# Antibody Fv variants against a Diversisporales SAM domain-containing protein

The starting design is an antibody Fv, with heavy (HC) and light (LC) chains, modelled against a SAM domain-containing protein from Diversisporales. The target sequence may represent one domain of that protein.

Target: MSNLPTVEHVKTWSQEDVKIFLQNNKIELDLEDKDIEILYNQKVKGSNFFDFTITDFKRWKIPLKPAKKIVKLIKDIQKESTIVIGK

Starting design: VH: QVHLVQSGSELKKPGASVKVSCKASGYTLIDRGLKWVRQAPGQGLEWMGWIDLETGEPAYAQGFTGRFVFSLDTSVDTAFLEISSLKTEDTGIYYCATRVLSYSGSTRFYYYSTEVWGRGTLVTVSS VL: QSVLTQPPSASGTPGQSVNISCSGSSSNIGEYNVYWYQQLPGTAPKLLIYRNNVRPSGVPDRFSGSKSDTSASLAISGLRSEDEADYYCATVDSNKNQVLFGGGTKLTVL

The two are predicted to dock like this:
Amino acid sequence: MSNLPTVEHVKTWSQEDVKIFLQNNKIELDLEDKDIEILYNQKVKGSNFFDFTITDFKRWKIPLKPAKKIVKLIKDIQKESTIVIGK
Amino acid sequence: QVHLVQSGSELKKPGASVKVSCKASGYTLIDRGLKWVRQAPGQGLEWMGWIDLETGEPAYAQGFTGRFVFSLDTSVDTAFLEISSLKTEDTGIYYCATRVLSYSGSTRFYYYSTEVWGRGTLVTVSS
Amino acid sequence: QSVLTQPPSASGTPGQSVNISCSGSSSNIGEYNVYWYQQLPGTAPKLLIYRNNVRPSGVPDRFSGSKSDTSASLAISGLRSEDEADYYCATVDSNKNQVLFGGGTKLTVL
């Protein structure tokens, strides 16, 4: 994934915005439509996107491979934020 | 496009103060944080800290918590670096820099695309 | 030491490839993204690489970045005379809670 969204913008995302983002990145994340629907039904949205762990995804029966890729993606987005540097 | 336009060179004596400006010009969105970087003559780059363009709250690197003050005037989109009690060691080029945000209509999010730097302000402190 | 270490100089001839190293620690390169900057003589630094290996728009693909463990590398293939510049790595250091720059590498194209 060459471009990453900013943390600030992700935090404004609705459930539908997150779903569209995941659909656009299905192949890279090894996600299937059924997994994306699970995340939608769990109310995954921008305001909670950064709070989920591998344990949460396992509980929701998301396969381990896409779950690990989503956790990595969350970390990669957070590392790009310049605001974190100065706290 | 966005440009960071910095104020002109300064020649000062030890003990004086200087205030360097950095004006954002253009319509492109920039990151919330604006950093200041120092380069002494013939030396490398040194991060001084940054200022939050939304709140005006500064953060300073170790060694820059005394005589250095970052501030904003949002009415003219300008950030400032003030150095008080100037020393000859303060001689150098002072840069402002920030990340540029781009928006993709197809992916519908903001992302960091590049970084813009001012041309630098030379501050010379000499007896 | 929590300083980012770069060789002070590097050289090559037109058409060659060169690598510029950046050595750090688990508290900086090991944990955070690496940035590379090019500074041409008499100019401001320019962002060359961010997020370890991503090129901003307008940076030629002959520039590439990588990192492994606590070290990073900038590779320049197809070396050109206009690549003669100072190159700096940068990253965050969690122990110092600040940005670090490497000492810089002066690249000479012979």

All structures and binding effects are computed predictions, with no experimental measurement behind them. Numbering is sequential along each chain.

In HC CDR3, F109 rests against target N3, L4, P5, W13 and F21. HC Y110 hydrogen-bonds through its backbone to target T6 and H9, HC Y111 contacts target N3, and HC Y112 lies against target T6, E80 and S81. Target E80 also forms a salt bridge with HC R99 and a hydrogen bond with LC N33. HC R32 pairs with target E8, LC R51 binds the backbone of target M1 and S2, and HC W47 and W50 meet the target's C-terminal tail.

## 1. HC CDR3 positions 110 and 111

With HC Y110F + Y111N, predicted binding is greatly reduced relative to the starting design. No reliable pose emerges. Phenylalanine could in principle keep the backbone bonds at 110, while asparagine removes the ring beside target N3, but the two effects cannot be separated.

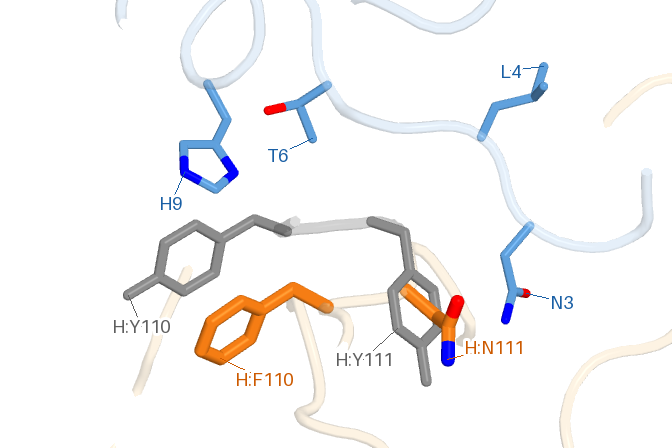
HC Y110F + Y111N on the earlier pose, with old side chains gray, new ones orange, and target N3, L4, T6 and H9 blue. The close-ups each come from a single predicted structure, whose polar contacts are dashed; a bond that most other predictions lack is treated as absent in the text.

## 2. HC CDR3, LC CDR1 and LC CDR2

HC Y110Q + LC E31Q + LC N33E + LC R51V greatly reduces predicted binding and leaves the pose uncertain. LC E33 would put a negative charge beside target E80, and LC V51 cannot make arginine's hydrogen bonds to the target N-terminus. Either could contribute, as could losing the ring against target H9.

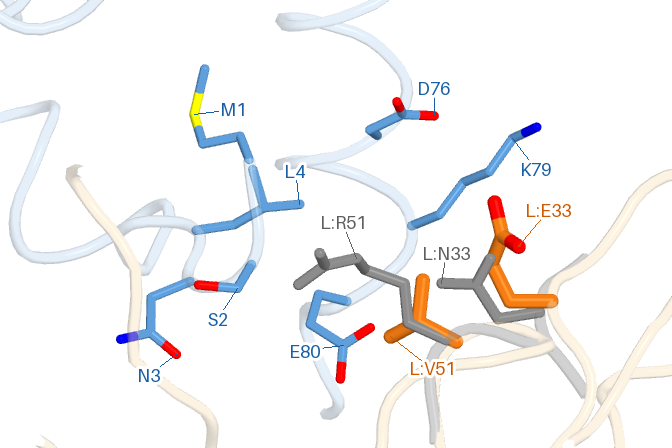
LC R51V + N33E on the earlier pose, near target M1, S2, L4 and E80.

## 3. HC CDR3 position 109

HC F109M alone leaves predicted binding greatly reduced, with no dependable pose. Methionine is hydrophobic but flexible and lacks a flat face. The patch formed by target L4, P5, W13 and F21 therefore appears to favor an aromatic ring.

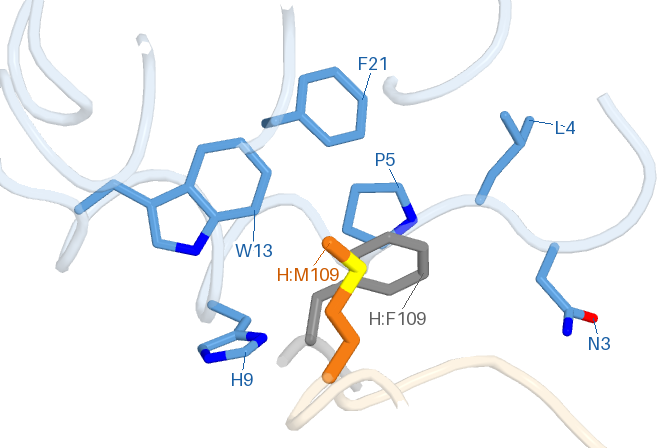
HC F109M with target L4, P5, W13 and F21.

## 4. HC CDR1 position 32

For HC R32K, predicted binding is essentially unchanged. The salt bridge to target E8 disappears, and the lysine lies against target I83 instead. That bridge seems dispensable, or the new contact offsets it. The starting design remains the running best.

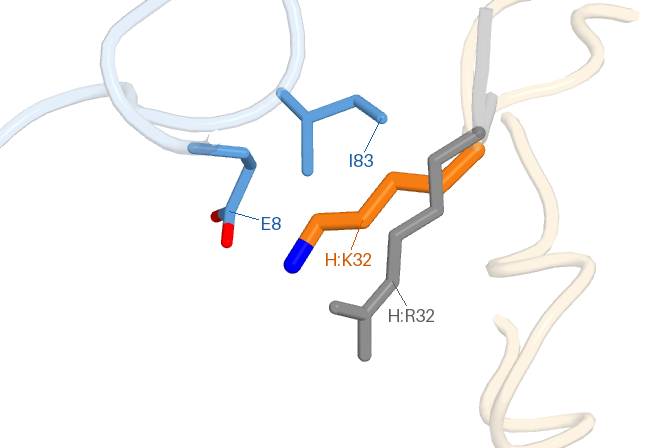
HC R32K with target E8 and I83.

## 5. Four positions across both chains

Under HC R32K + HC Y111R + LC R51E + LC N97R, predicted binding is greatly reduced, and the complex cannot be placed reliably. HC R32K is tolerated alone, which points toward the other edits. LC E51 would bring an acid near target E80, while the arginines introduce charge beside target N3 and nonpolar I85.

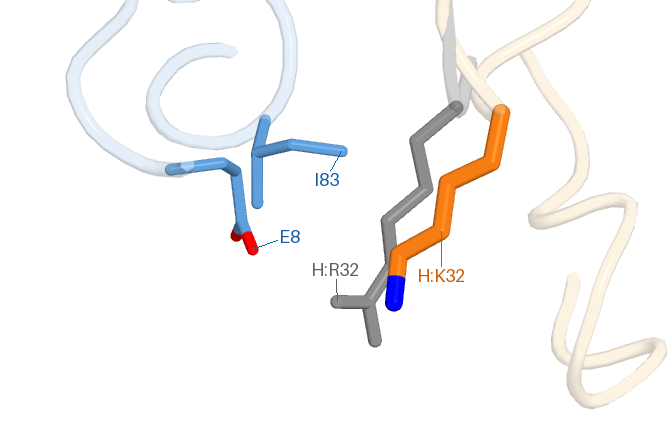
HC R32K on the earlier pose, with target E8 and I83.

## 6. HC CDR2, HC CDR3 and LC CDR1

HC A59E + HC F109D + HC Y110N + LC Y35N gives greatly reduced predicted binding and no trustworthy pose. Aspartate is a poor chemical match for target W13 and F21, consistent with variant 3. However, the rings beside target H9 and E80 are also removed, so no single cause is isolated.

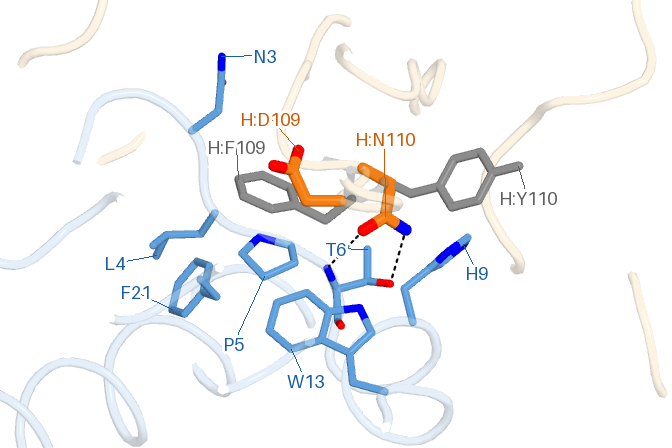
HC F109D + Y110N with target P5, T6, H9, W13 and F21.

## 7. HC CDR3 and the LC framework

With HC Y112R + LC Y50L, predicted binding is reduced. HC R112 keeps contact with target T6 and hydrogen-bonds to target S81, but no longer rests on target E80. LC L50 only grazes that glutamate. The pose shifts: LC R51 gains a salt bridge to target E80, while HC Y110 loses its bond to target H9 and HC W50 leaves target I83. The new polar contacts apparently do not repay these losses.

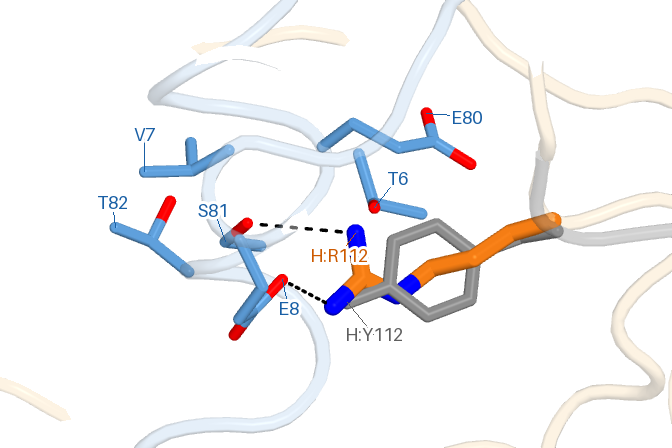
HC Y112R with target T6, E80 and S81.

## 8. LC CDR3 positions 96 and 97

With LC K96Q + N97L, predicted binding is improved. LC L97 settles against target I85, which the asparagine only brushed, and neither residue at 96 makes a steady contact. Hydrophobic packing on the tail is a plausible explanation, although removing the lysine's charge may also matter. Both edits enter the running best.

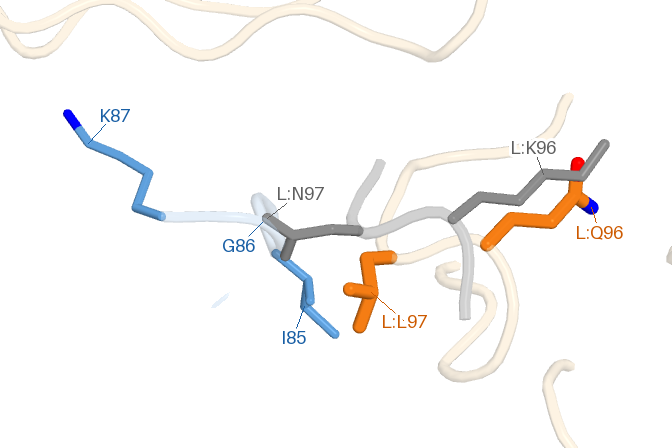
LC K96Q + N97L with target I85, G86 and K87.

## 9. Two positions in each chain

HC W50L + HC Y111F + LC Y32Q + LC Q98N improves predicted binding further. HC L50 meets target I83, where the tryptophan of the running best met target V84, and HC F111 retains the contact with target N3. LC Q32 and N98 make only glancing contacts.

Elsewhere, HC W47 reaches target I83, HC D52 meets target I85, and LC Q96 bonds to the backbone of target Q78. The tail may fit better, but no edit can be credited alone. All four are carried forward.

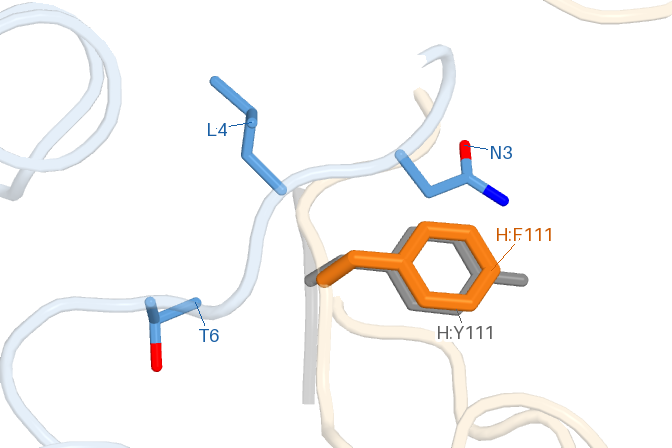
HC Y111F with target N3, L4 and T6.

## 10. HC CDR2 position 50

After HC L50D, predicted binding is greatly reduced. The aspartate still touches target I83, but HC W47 loses that residue, and LC Q96 loses its hydrogen bonds to the backbone of target Q78 and V84. A charge against isoleucine probably unsettles a site that accommodates nonpolar tryptophan or leucine.

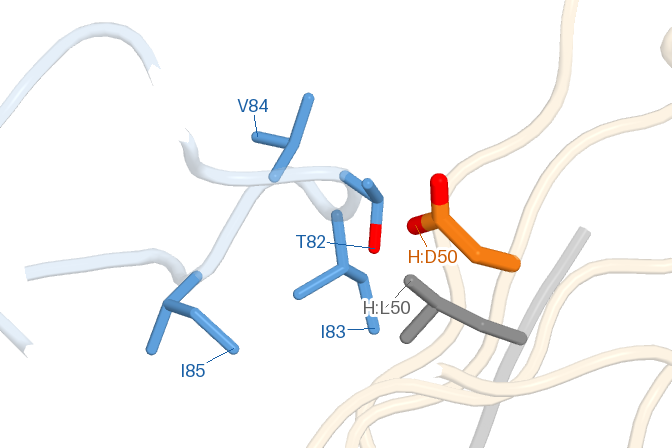
HC L50D with target T82, I83, V84 and I85.

## 11. HC CDR3 position 107

HC T107G leaves predicted binding improved. Neither residue contacts the target steadily, so the effect seems indirect, perhaps through glycine's greater backbone freedom. HC R108 gains a salt bridge to target D17, and HC L101 reaches target T6. HC F109 leaves target N3 and L4 and now lies against target W13, D17, I20 and F21.

The gain comes despite HC D31 approaching the like-charged target E8 and HC W47 losing target I83. This variant becomes the running best.

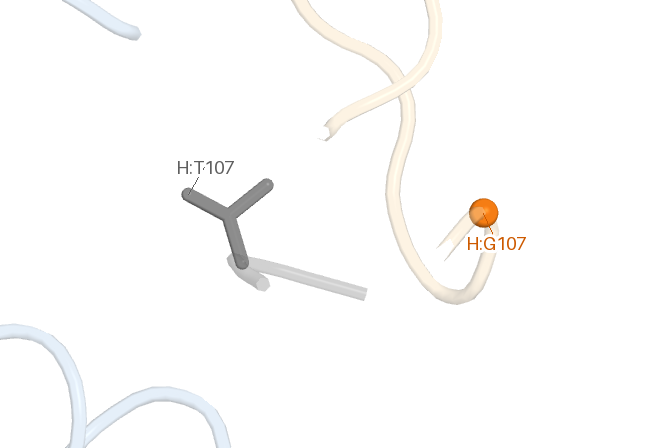
HC T107G, with the old binder laid onto the new pose and no target residue close enough to draw.

## 12. LC CDR1 position 32

With LC Q32M, predicted binding is about unchanged. Glutamine only skims target K79, and methionine makes no lasting contact, suggesting that this peripheral position contributes little. The running best keeps glutamine.

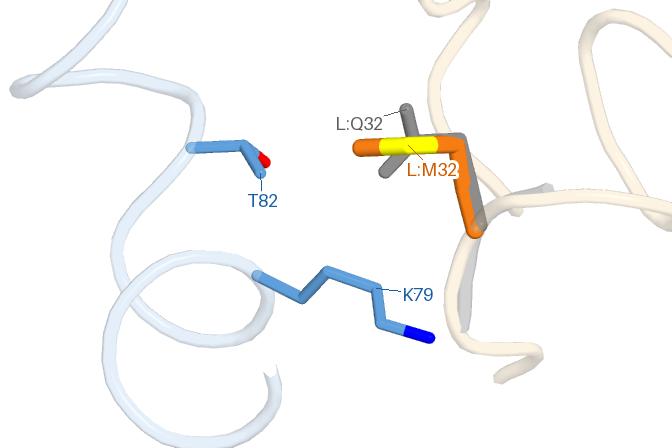
LC Q32M with target K79 and T82.

## 13. HC CDR3 and LC CDR1

HC Y112F + LC N33D greatly reduces predicted binding, leaving no reliable pose. In the running best, HC Y112 bonds backbone to backbone with target L4 and lies along target L4, P5, T6 and E80. Phenylalanine removes only its hydroxyl, whereas LC D33 replaces a hydrogen-bond partner of target E80 with a like charge. Repulsion is plausible, as in variant 2, but is not isolated.

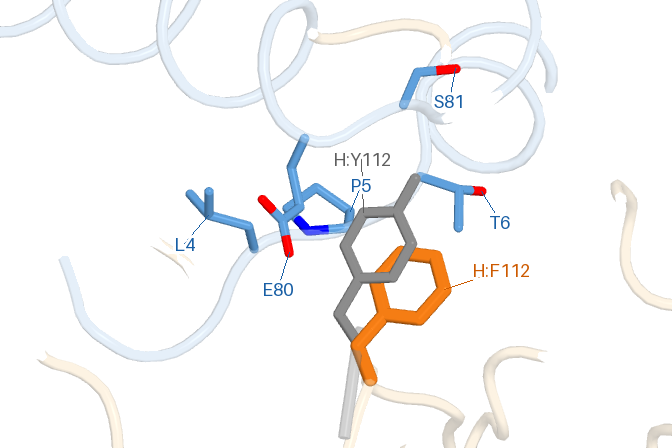
HC Y112F on the earlier pose, with target L4, P5, T6, E80 and S81.

## 14. HC CDR1 and CDR3

For HC R32T + G107S + F109Y + Y110L, predicted binding is greatly reduced. HC T32 loses target E8 and I83, and HC S107 makes no steady contact. HC Y109 moves from target D17 and I20 toward target N3, bonding to its backbone, while HC L110 keeps target H9 and adds a backbone bond to target T6.

The pose shifts, costing HC R99 its salt bridge to target E80 and HC L101 its contact with target T6. Losing the glycine may undo the arrangement of variant 11, though the other edits confound this reading.

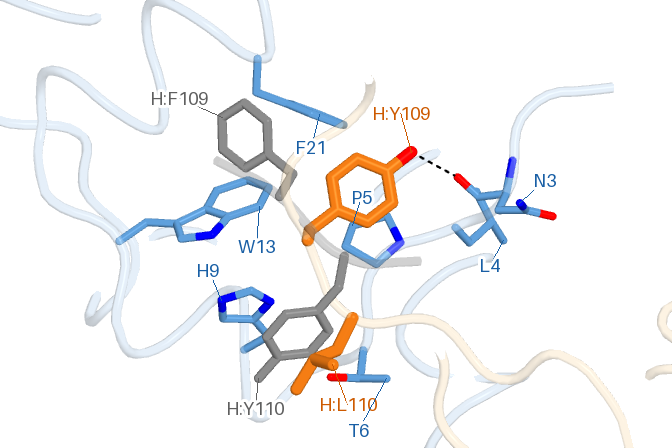
HC F109Y + Y110L with target N3, T6, H9, W13 and F21.

## 15. HC CDR2, HC CDR3 and LC CDR1

HC D52W + HC R99N + HC F109D + LC Y35D yields greatly reduced predicted binding and an unresolved pose. Target E80 would lose its salt bridge with HC R99 and face an acid in place of its hydrogen-bond partner LC Y35. The ring against target W13 and F21 also goes, and bulk is added near target I83. Any of these could be costly.

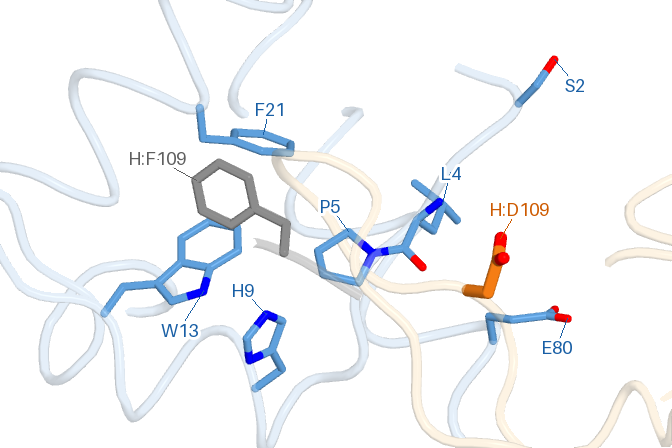
HC F109D on the earlier pose, with target L4, P5, W13 and F21.

## 16. HC CDR3 position 111

With HC F111T, predicted binding is reduced. Phenylalanine covers target N3, L4, P5 and F21, whereas threonine keeps only the packing against N3 and hydrogen-bonds to the L4 backbone. HC F109 moves toward the vacated surface and away from target D17, and the HC R108 salt bridge and HC L101 contact are lost. A large ring at 111 probably supports the wider loop arrangement.

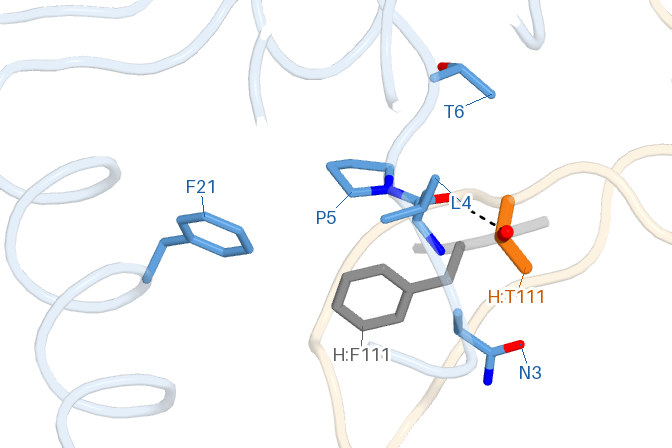
HC F111T with target N3, L4, P5 and F21.

## 17. HC CDR3 positions 99 and 112

Under HC R99N + Y112L, predicted binding is greatly reduced, and no convincing pose forms. Asparagine cannot form a salt bridge with target E80, and leucine offers less surface to target L4, P5, T6 and E80. Both edits disturb the same site, and their contributions remain inseparable.

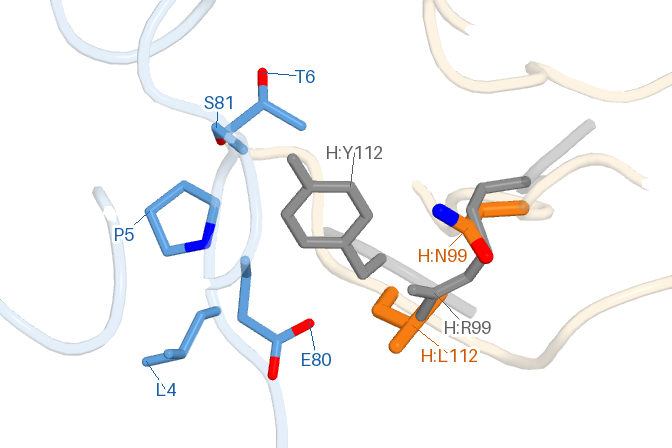
HC R99N + Y112L on the earlier pose, with target L4, P5, T6 and E80.

## The final design and what the predictions favor

The overall best is variant 11, which carries HC W50L + T107G + Y111F and LC Y32Q + K96Q + N97L + Q98N. Its predicted binding is greatly improved over the start, and its interface is modelled with confidence.

Final design: VH: QVHLVQSGSELKKPGASVKVSCKASGYTLIDRGLKWVRQAPGQGLEWMGLIDLETGEPAYAQGFTGRFVFSLDTSVDTAFLEISSLKTEDTGIYYCATRVLSYSGSGRFYFYSTEVWGRGTLVTVSS VL: QSVLTQPPSASGTPGQSVNISCSGSSSNIGEQNVYWYQQLPGTAPKLLIYRNNVRPSGVPDRFSGSKSDTSASLAISGLRSEDEADYYCATVDSNQLNVLFGGGTKLTVL

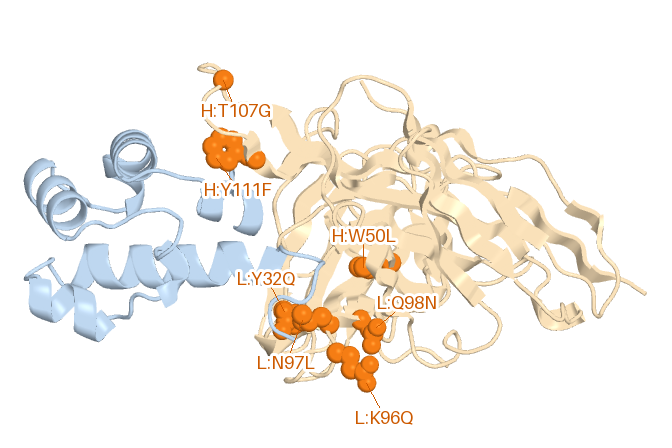
The final complex, with the target pale blue, the binder pale orange and side chains that differ from the start as orange spheres.

The predictions favor aromatic side chains across HC 109–112, covering the target's N-terminal loop and H9, W13, I20 and F21. Single edits support rings at HC 109 and 111, while the evidence at 110 and 112 comes from combinations. Glycine is favored at HC 107, apparently helping HC R108 pair with target D17.

Target E80 is best met by positive charge and hydrogen-bond donors, supplied by HC R99, LC N33 and LC Y35. Nearby, LC R51 binds the target's N-terminal backbone and D76. The tail favors nonpolar partners, with HC L50 against target I83 and LC L97 against target V84. HC 32 accepts arginine or lysine, and LC 32 glutamine or methionine.

The changes to avoid are losing the HC CDR3 rings, placing a charge against target I83 and, on the evidence of combined edits only, introducing acids around target E80.